Nanobody design against a PIN domain-containing protein

The target was a PIN domain-containing protein from Gammaproteobacteria, possibly a single domain of it: MISIDTNILVRVLTGDDKEQAAKAKRLFLDEHIYITKTVVLETEWVLRYAYAFSAAAIAGAFVKLLGQQNVTVEDTLHVAEATKLLQKGLDFADALHLICSQNHTFVTLDKKLKTKADNAGLETVRLL

The starting binder was this nanobody, numbered sequentially along the chain: EVQLVESGGGLVQAGGSLRLSCVASGITLSNDILAWYRQPPGNERDWVATILEGGTAYADSVKGRFTVSRDNAKNTLYLQMNSLEPEDTATYYCWDVDNDIWGQGTLVTVSS

Predicted structure:
């Protein structure tokens, strides 16, 4: 099992550099792939900021990635739940923070985040 | 037999438009990550655009002029090219990134 960086994952998801994408695709065909949740987080930001993909496109790419038998994502259930929240309009970083914190009180100064978390049924969020 | 076939290339004057097609046989393109590349004479293949379910991305040199789309019923990927410039002259290739399959290419020549 090998762990990959954000650049490898972005190459596979976009195909925007033929040599690097071909090498990255070969790796996905030949190996069992481990992806950290921080790489998933960084990948979301790169796809949104650098490539202007919509939340729906990014969520769809992550659902497809999570469904591959040769791919293991760190905290798979948390990443899957954060991906669902992304589809519902939450910022992915916020969603991942909240899901990973659900056994604790999550304290925020962001009123909009508190409102979105309440609407999603996340009862562990407190506005400071 | 798995095949991608590009068409729609040709000679066009600067400022003109062309629509390229890429028809797949032997595979289904729906939900695949698909890309257009181009190879200018004497150069390497350069990325042009990518389409995936729910999203598209473009190289800076073609943003606002080119549009990638797909028709799943026809199993076809499209590239609409507007406001063509002489530097857009190249052989254009489609690539199914998920299956690692390339088309044979279609030549676009833009005259000044």
């Amino acid at each position: 099992m090998i762990s990959i960086d954000t650049n490898i994952l972005v190459r596979v998801l976009t195909g925007d550099d033929k040599e690097q994408a071909a090498k990255a695709k070969r790796l996905f065909l030949d190996e069992h792939i481990y992806i950290t949740k921080t790489v998933v987080l960084e990948t979301e930001w790169v796809l949104r900021y650098a490539y202007a993909f919509s939340a729906a496109a990014i969520a769809g790419a992550f659902v497809k990635l999570l469904g591959q038998q040769n791919v293991t994502v760190e905290d798979t259930l948390h990443v899957a739940e954060a991906t669902k929240l992304l589809q519902k309009g939450l910022d992915f970083a916020d969603a991942l923070h909240l899901i990973c914190s659900q056994n604790h009180t999550f304290v925020t100064l962001d009123k909009k985040l508190k409102t979105k978390a309440d609407n999603a049924g996340l009862e562990t969020v407190r506005l400071l | 037999e798995v095949q991608l076939v590009e068409s729609g290339g040709g000679l066009v004057q600067a400022g003109g438009s062309l629509r390229l097609s890429c028809v797949a046989s032997g595979i289904t393109l729906s939900n695949d990550i698909l890309a257009w590349y181009r190879q200018p004479p004497g150069n390497e293949r350069d990325w042009v655009a990518t389409i995936l379910e729910g999203g598209t991305a473009y190289a800076d040199s073609v943003k606002g002029r080119f549009t990638v789309s797909r028709d799943n019923a026809k199993n076809t990927l499209y590239l609409q090219m507007n406001s063509l410039e002489p530097e857009d002259t190249a052989t254009y290739y489609c690539w199914d990134v998920d299956n690692d399959i390339w088309g044979q290419g279609t030549l676009v020549t833009v005259s000044s």

All structures and effects described here are predictions from a structural model, plausible but unverified by measurement.

The first trial made A57->G/V97->Q in the binder. Binding by this variant was predicted to trail that of the working design, at this point the starting nanobody. Binder A57 in CDR2 had rested against target Y51 and F53, and V97 in CDR3 against target G15. The variant could not be placed reliably on the target. Removing a methyl group and introducing a polar amide may each have weakened a nonpolar contact.

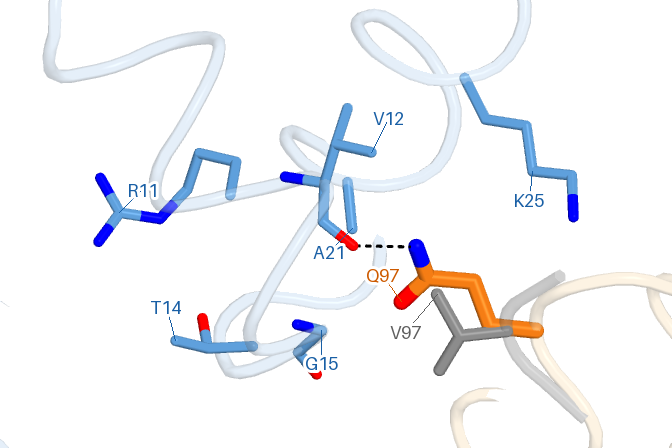
V97->Q near target V12, T14 and G15, with the old side chain gray, the new one orange and target residues blue. Here and below, any dashes link polar atoms that lie close in one sampled model; the text follows the consensus of the predictions, so the two can differ.

Next, the binder was changed by T50->R/W95->H. What followed for binding was predicted impairment. T50 in CDR2 had touched target T14 and hydrogen-bonded to its backbone, while W95 in CDR3 had covered target G15, K18 and A21. No dependable pose emerged. Arginine may be too long for the threonine's place, and histidine offers less surface than tryptophan.

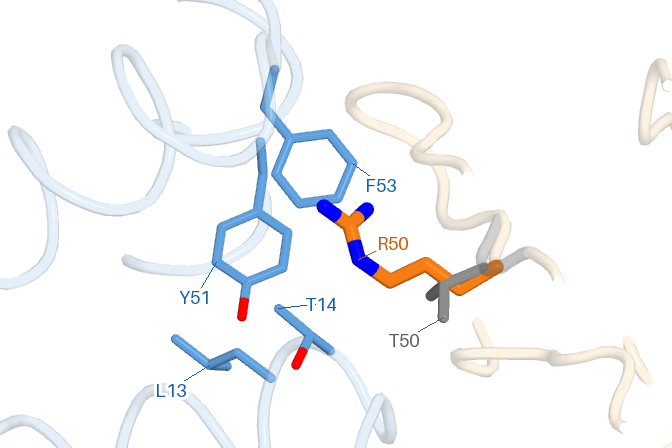
T50->R laid onto the earlier design's pose, near target L13, T14, Y51 and F53.

With Y58->S, the binder was expected to bind the target more avidly. This CDR2 position had no lasting contact with the target as either tyrosine or serine, so the contacts did not explain the gain. The mutation was kept in the working design.

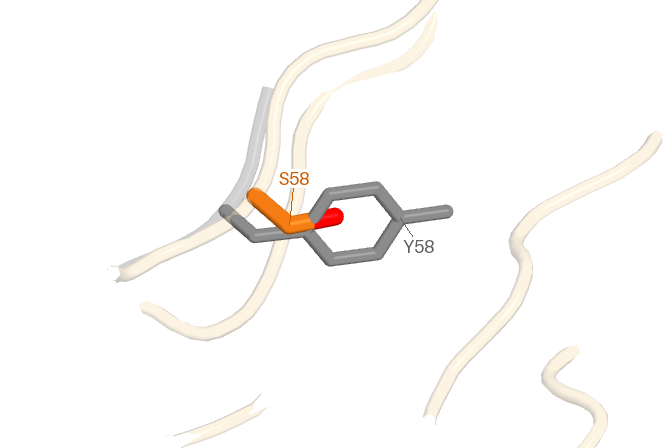
Y58->S, with no target residue close enough to be drawn.

Predicted binding by the A57->P/D98->P variant fell far behind that of the working design. Besides A57's contact with the target's aromatic rings, this pair disturbed D98 in CDR3, which had formed a salt bridge with target K64 and a backbone hydrogen bond to target K25. The binding mode became uncertain. Proline carries no charge and restricts the backbone, so either substitution could have been responsible.

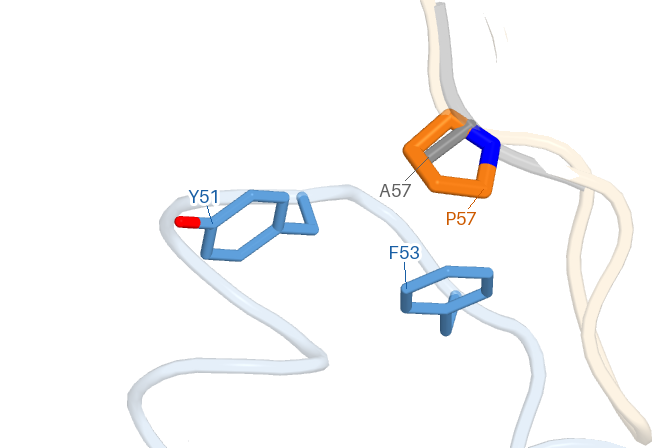
A57->P laid onto the earlier design's pose, beside target Y51 and F53.

The binder was then changed by I33->V/D100->L, and the computed result was a large impairment of binding. I33 in CDR1 had leaned on target L13, whereas D100 in CDR3 had made no persistent contact. The model found no convincing placement, leaving it unclear whether the shorter side chain at 33 or the exchange of charge for hydrophobic bulk at 100 mattered more.

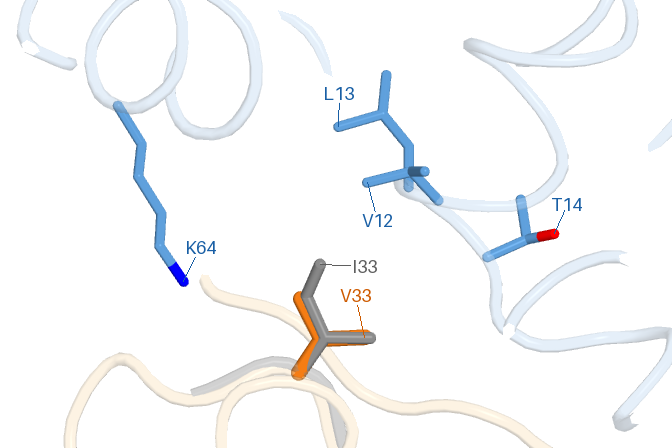
I33->V laid onto the earlier design's pose, near target V12, L13, T14 and K64.

With A57->S/W95->V, the binder was predicted to bind far less avidly, and its pose was unresolved. Serine brought a hydroxyl to the position facing target Y51 and F53, and valine removed the broad ring that had spanned target G15, K18 and A21. Both plausibly cost nonpolar packing, though their effects could not be separated.

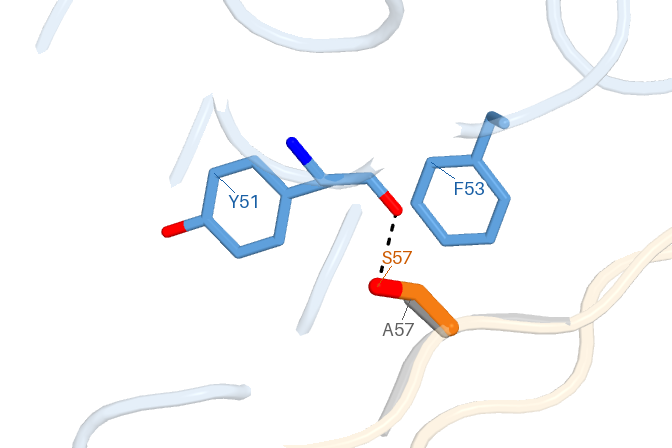
A57->S beside target Y51 and F53.

Modelled binding by the E53->F/V97->I variant far surpassed that of the working design. Binder E53 in CDR2 had only grazed target A56 and A57, but the phenylalanine lay against target G60, A61 and K64. Glycine and alanine leave a shallow patch on a helix, which probably suits a flat ring better than a carboxylate. I97 retained the contact with target G15. Binder L52 also gained target A61, while framework W47 lost target Y51. The new contacts pointed toward position 53, but neither mutation was tested alone. Both entered the working design.

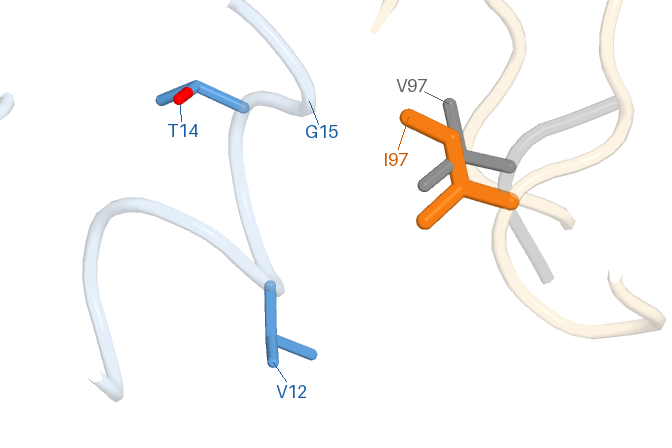
V97->I beside target V12, T14 and G15.

The next change was D100->Y, and what followed was a predicted impairment of binding. The aspartate had stayed largely clear of the target, while the tyrosine reached target A22 and K25. The added contact did not account for the decline, although losing a negative charge near a lysine may have contributed.

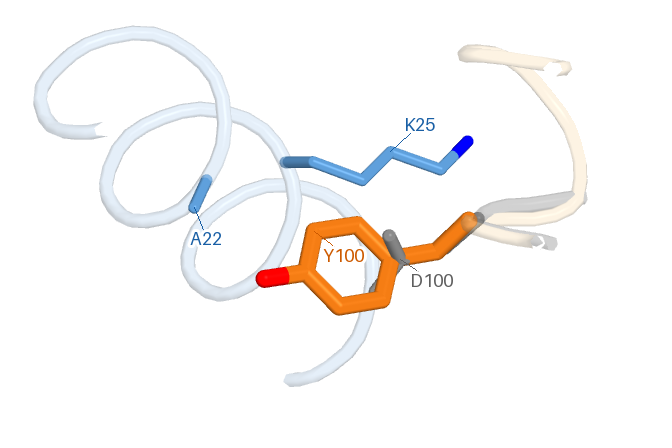
D100->Y beside target A22 and K25.

With L52->F, the binder was expected to hold the target much less avidly. The CDR2 leucine had sat against target F53 and A61, and the variant had no trustworthy pose. A larger, rigid ring may not have fitted that space.

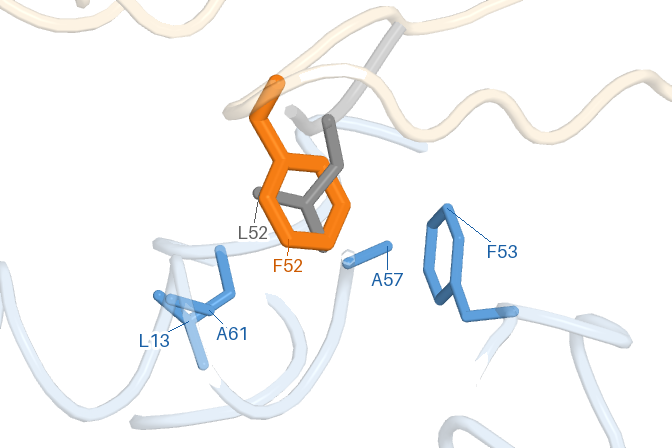
L52->F among target L13, F53, A57 and A61.

Binding by the L52->N/D100->Y variant was computed to trail that of the working design by a wide margin. N52 kept the contact with target F53, gave up target A61 and hydrogen-bonded to the backbone of target L13. Y100 touched target A22, and binder D98 gained a salt bridge to target K25. These contacts offered no clear reason for so large a drop. The tyrosine had been unfavorable alone, so the loss could not simply be assigned to asparagine.

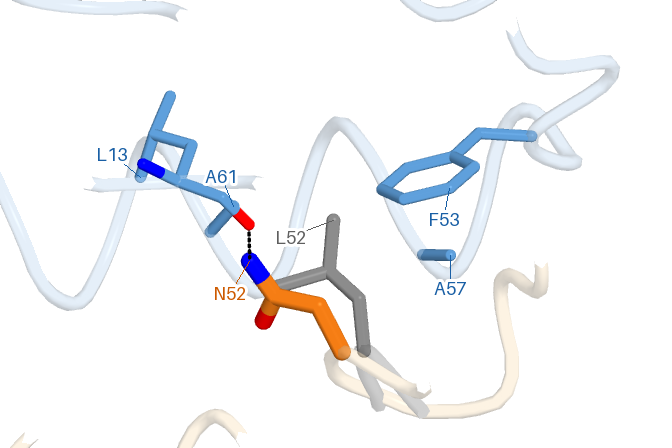
L52->N among target L13, F53, A57 and A61.

The binder was changed by I33->V/L52->N, with a predicted enhancement of binding. V33 met target T14 as well as L13. N52 again traded leucine's contact with target A61 for a hydrogen bond to the target L13 backbone, while staying against target F53. Elsewhere, binder F53 gained target A57, W95 regained target K18, and binder A57 lost target F53. The smaller valine may have let the amide settle against the backbone. Each mutation had fared badly alongside a change at position 100, so their value appeared to depend on context. The pair was carried into the working design.

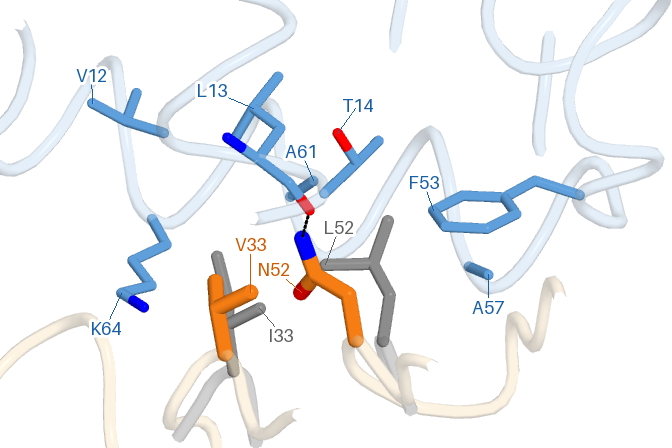
I33->V/L52->N near target L13, T14, F53, A57 and A61.

With D100->Y on this background, the binder was predicted to bind about as before. Tyrosine again reached target A22, where aspartate had no regular partner, but this extra contact apparently brought no net benefit. D100 was retained.

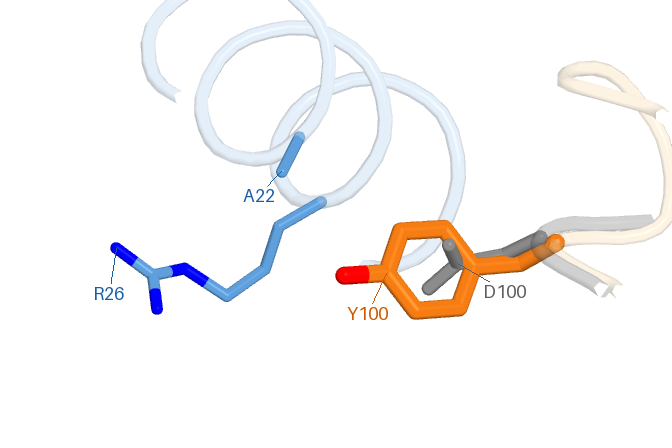
D100->Y near target A22 and R26.

Predicted binding by the F53->Y variant trailed that of the working design. The binder's phenylalanine had covered target A57, G60, A61 and K64. Tyrosine hydrogen-bonded to the backbone of target G60 but packed against that residue alone. The hydroxyl probably shifted the ring, costing more in packing than the bond returned.

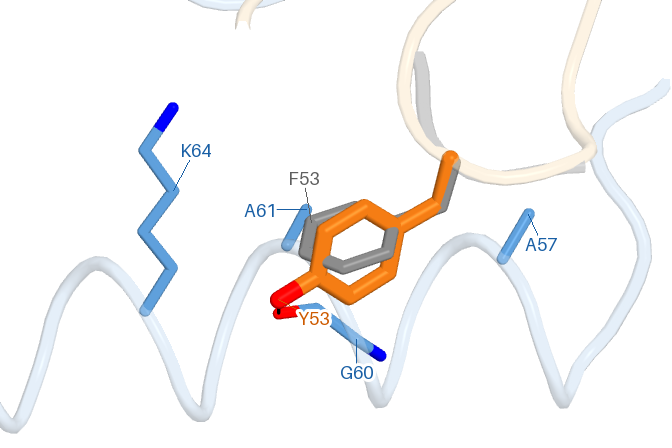
F53->Y facing target A57, G60, A61 and K64.

The binder was next changed by I97->P. What followed in the model was a severe impairment of binding. Isoleucine had rested on target G15, whereas proline merely brushed target K25. Binder N31 lost its backbone hydrogen bond to target K64, V33 lost target T14, and binder F53 lost target A57. A new salt bridge from binder D32 to target K64 and renewed contact between binder A57 and target F53 did not compensate. Such scattered changes suggested that proline had reshaped CDR3 and shifted the whole binder.

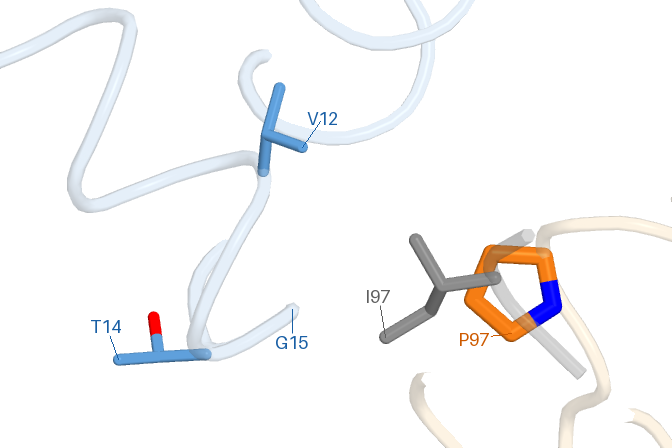
I97->P near target V12, T14 and G15.

With T50->Y/T56->M, the binder was expected to bind far less avidly. T56 in CDR2 had only skimmed target Y51 and F53, but T50 had supplied the hydrogen bond to the target T14 backbone. No reliable complex was obtained. As with arginine earlier, bulk at position 50 was a plausible cause, though methionine could have contributed.

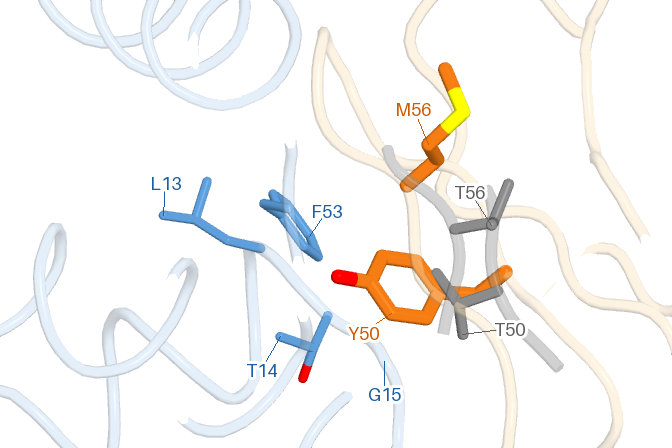
T50->Y/T56->M near target L13, T14, G15 and F53.

Computed binding by the G54->W/W95->Y variant lagged far behind that of the working design, and its position on the target was uncertain. G54 in CDR2 had lain just within reach of target A57, and W95 had pressed on target K18 and A21. Tryptophan may have crowded the turn, while tyrosine may have covered too little of the old tryptophan's footprint.

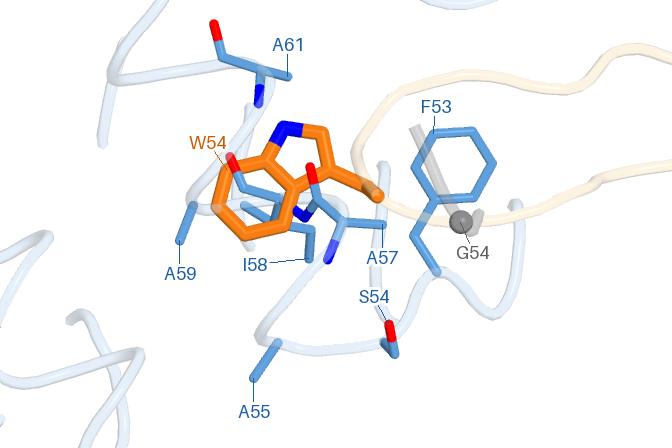
G54->W laid onto the earlier design's pose, near target F53, S54, A55 and A57.

The binder was changed by N52->Q/F53->W, and the prediction was a large impairment of binding. Q52 lost the hydrogen bond to target L13 and the packing on target F53, making only glancing contacts. W53 kept target G60 and K64 but lost target A57 and A61. V33 also left target T14, and gains at binder W47, A57 and D98 did not make up the difference. Enlarging both neighbors probably spoiled a close fit.

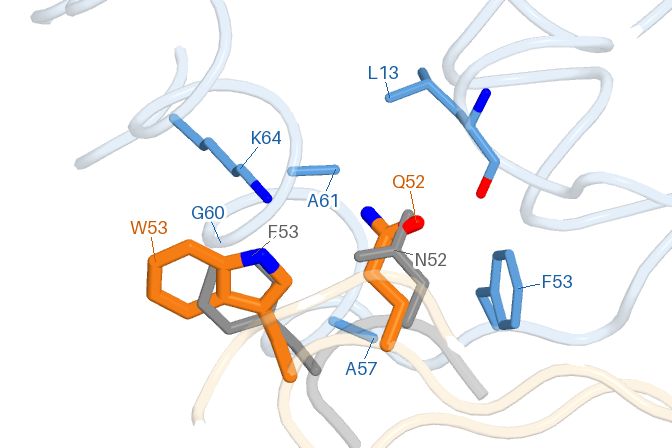
N52->Q/F53->W among target L13, F53, A57, G60, A61 and K64.

With D32->E/I97->V, the binder was predicted to bind much as before. Either acid at CDR1 position 32 made only marginal contact with target K64. Valine preserved isoleucine's contact with target G15, and W95 gained that residue too. This hinted that the earlier large gain had owed more to E53->F than to V97->I. The working design was left unchanged.

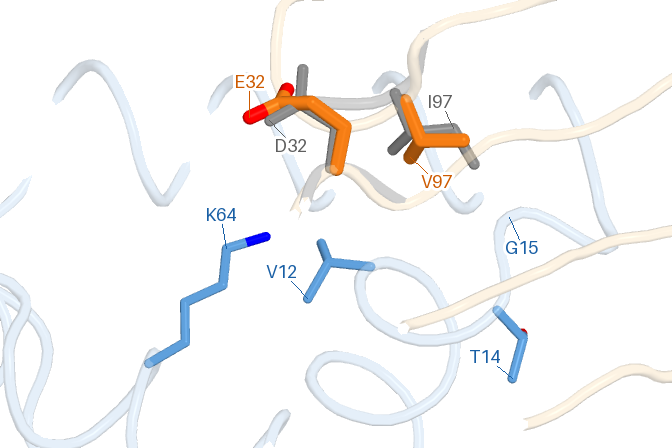
D32->E/I97->V near target V12, T14, G15 and K64.

The best design overall carried I33->V/L52->N/E53->F/Y58->S/V97->I. It had a confidently modelled interface and was predicted to bind far better than the starting nanobody: EVQLVESGGGLVQAGGSLRLSCVASGITLSNDVLAWYRQPPGNERDWVATINFGGTASADSVKGRFTVSRDNAKNTLYLQMNSLEPEDTATYYCWDIDNDIWGQGTLVTVSS

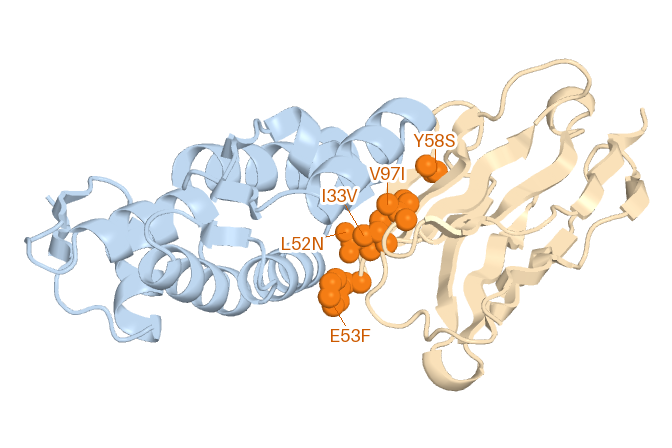
The whole final complex, with the target pale blue, the binder pale orange and side chains that differ from the start as orange spheres.

The predictions favored a binder that fitted closely along target L13 to K18 and hydrogen-bonded to its backbone. Compact polar side chains, binder T50 and N52, served target T14 and L13, with N52 favored in combination with V33. Framework Y37 bonded to the backbone of target G15, D17 and K18, supported by binder W47 on target D16 and by R45 and W102 on target K18, although these framework positions were never varied.

The predictions also favored nonpolar surfaces matched in size to the target: phenylalanine at binder 53 over target A57, G60, A61 and K64, and valine or isoleucine at binder 97 on target G15. Binder W95 on target K18 and A21, binder A57 on target Y51, and the acidic binder D98 beside target K64 appeared worth preserving, though they were only replaced in paired mutations. The modelled results argued against proline at binder 97, tyrosine at 53 and larger side chains at 50 or 52, and gave no reason to add hydrophobic bulk at 100.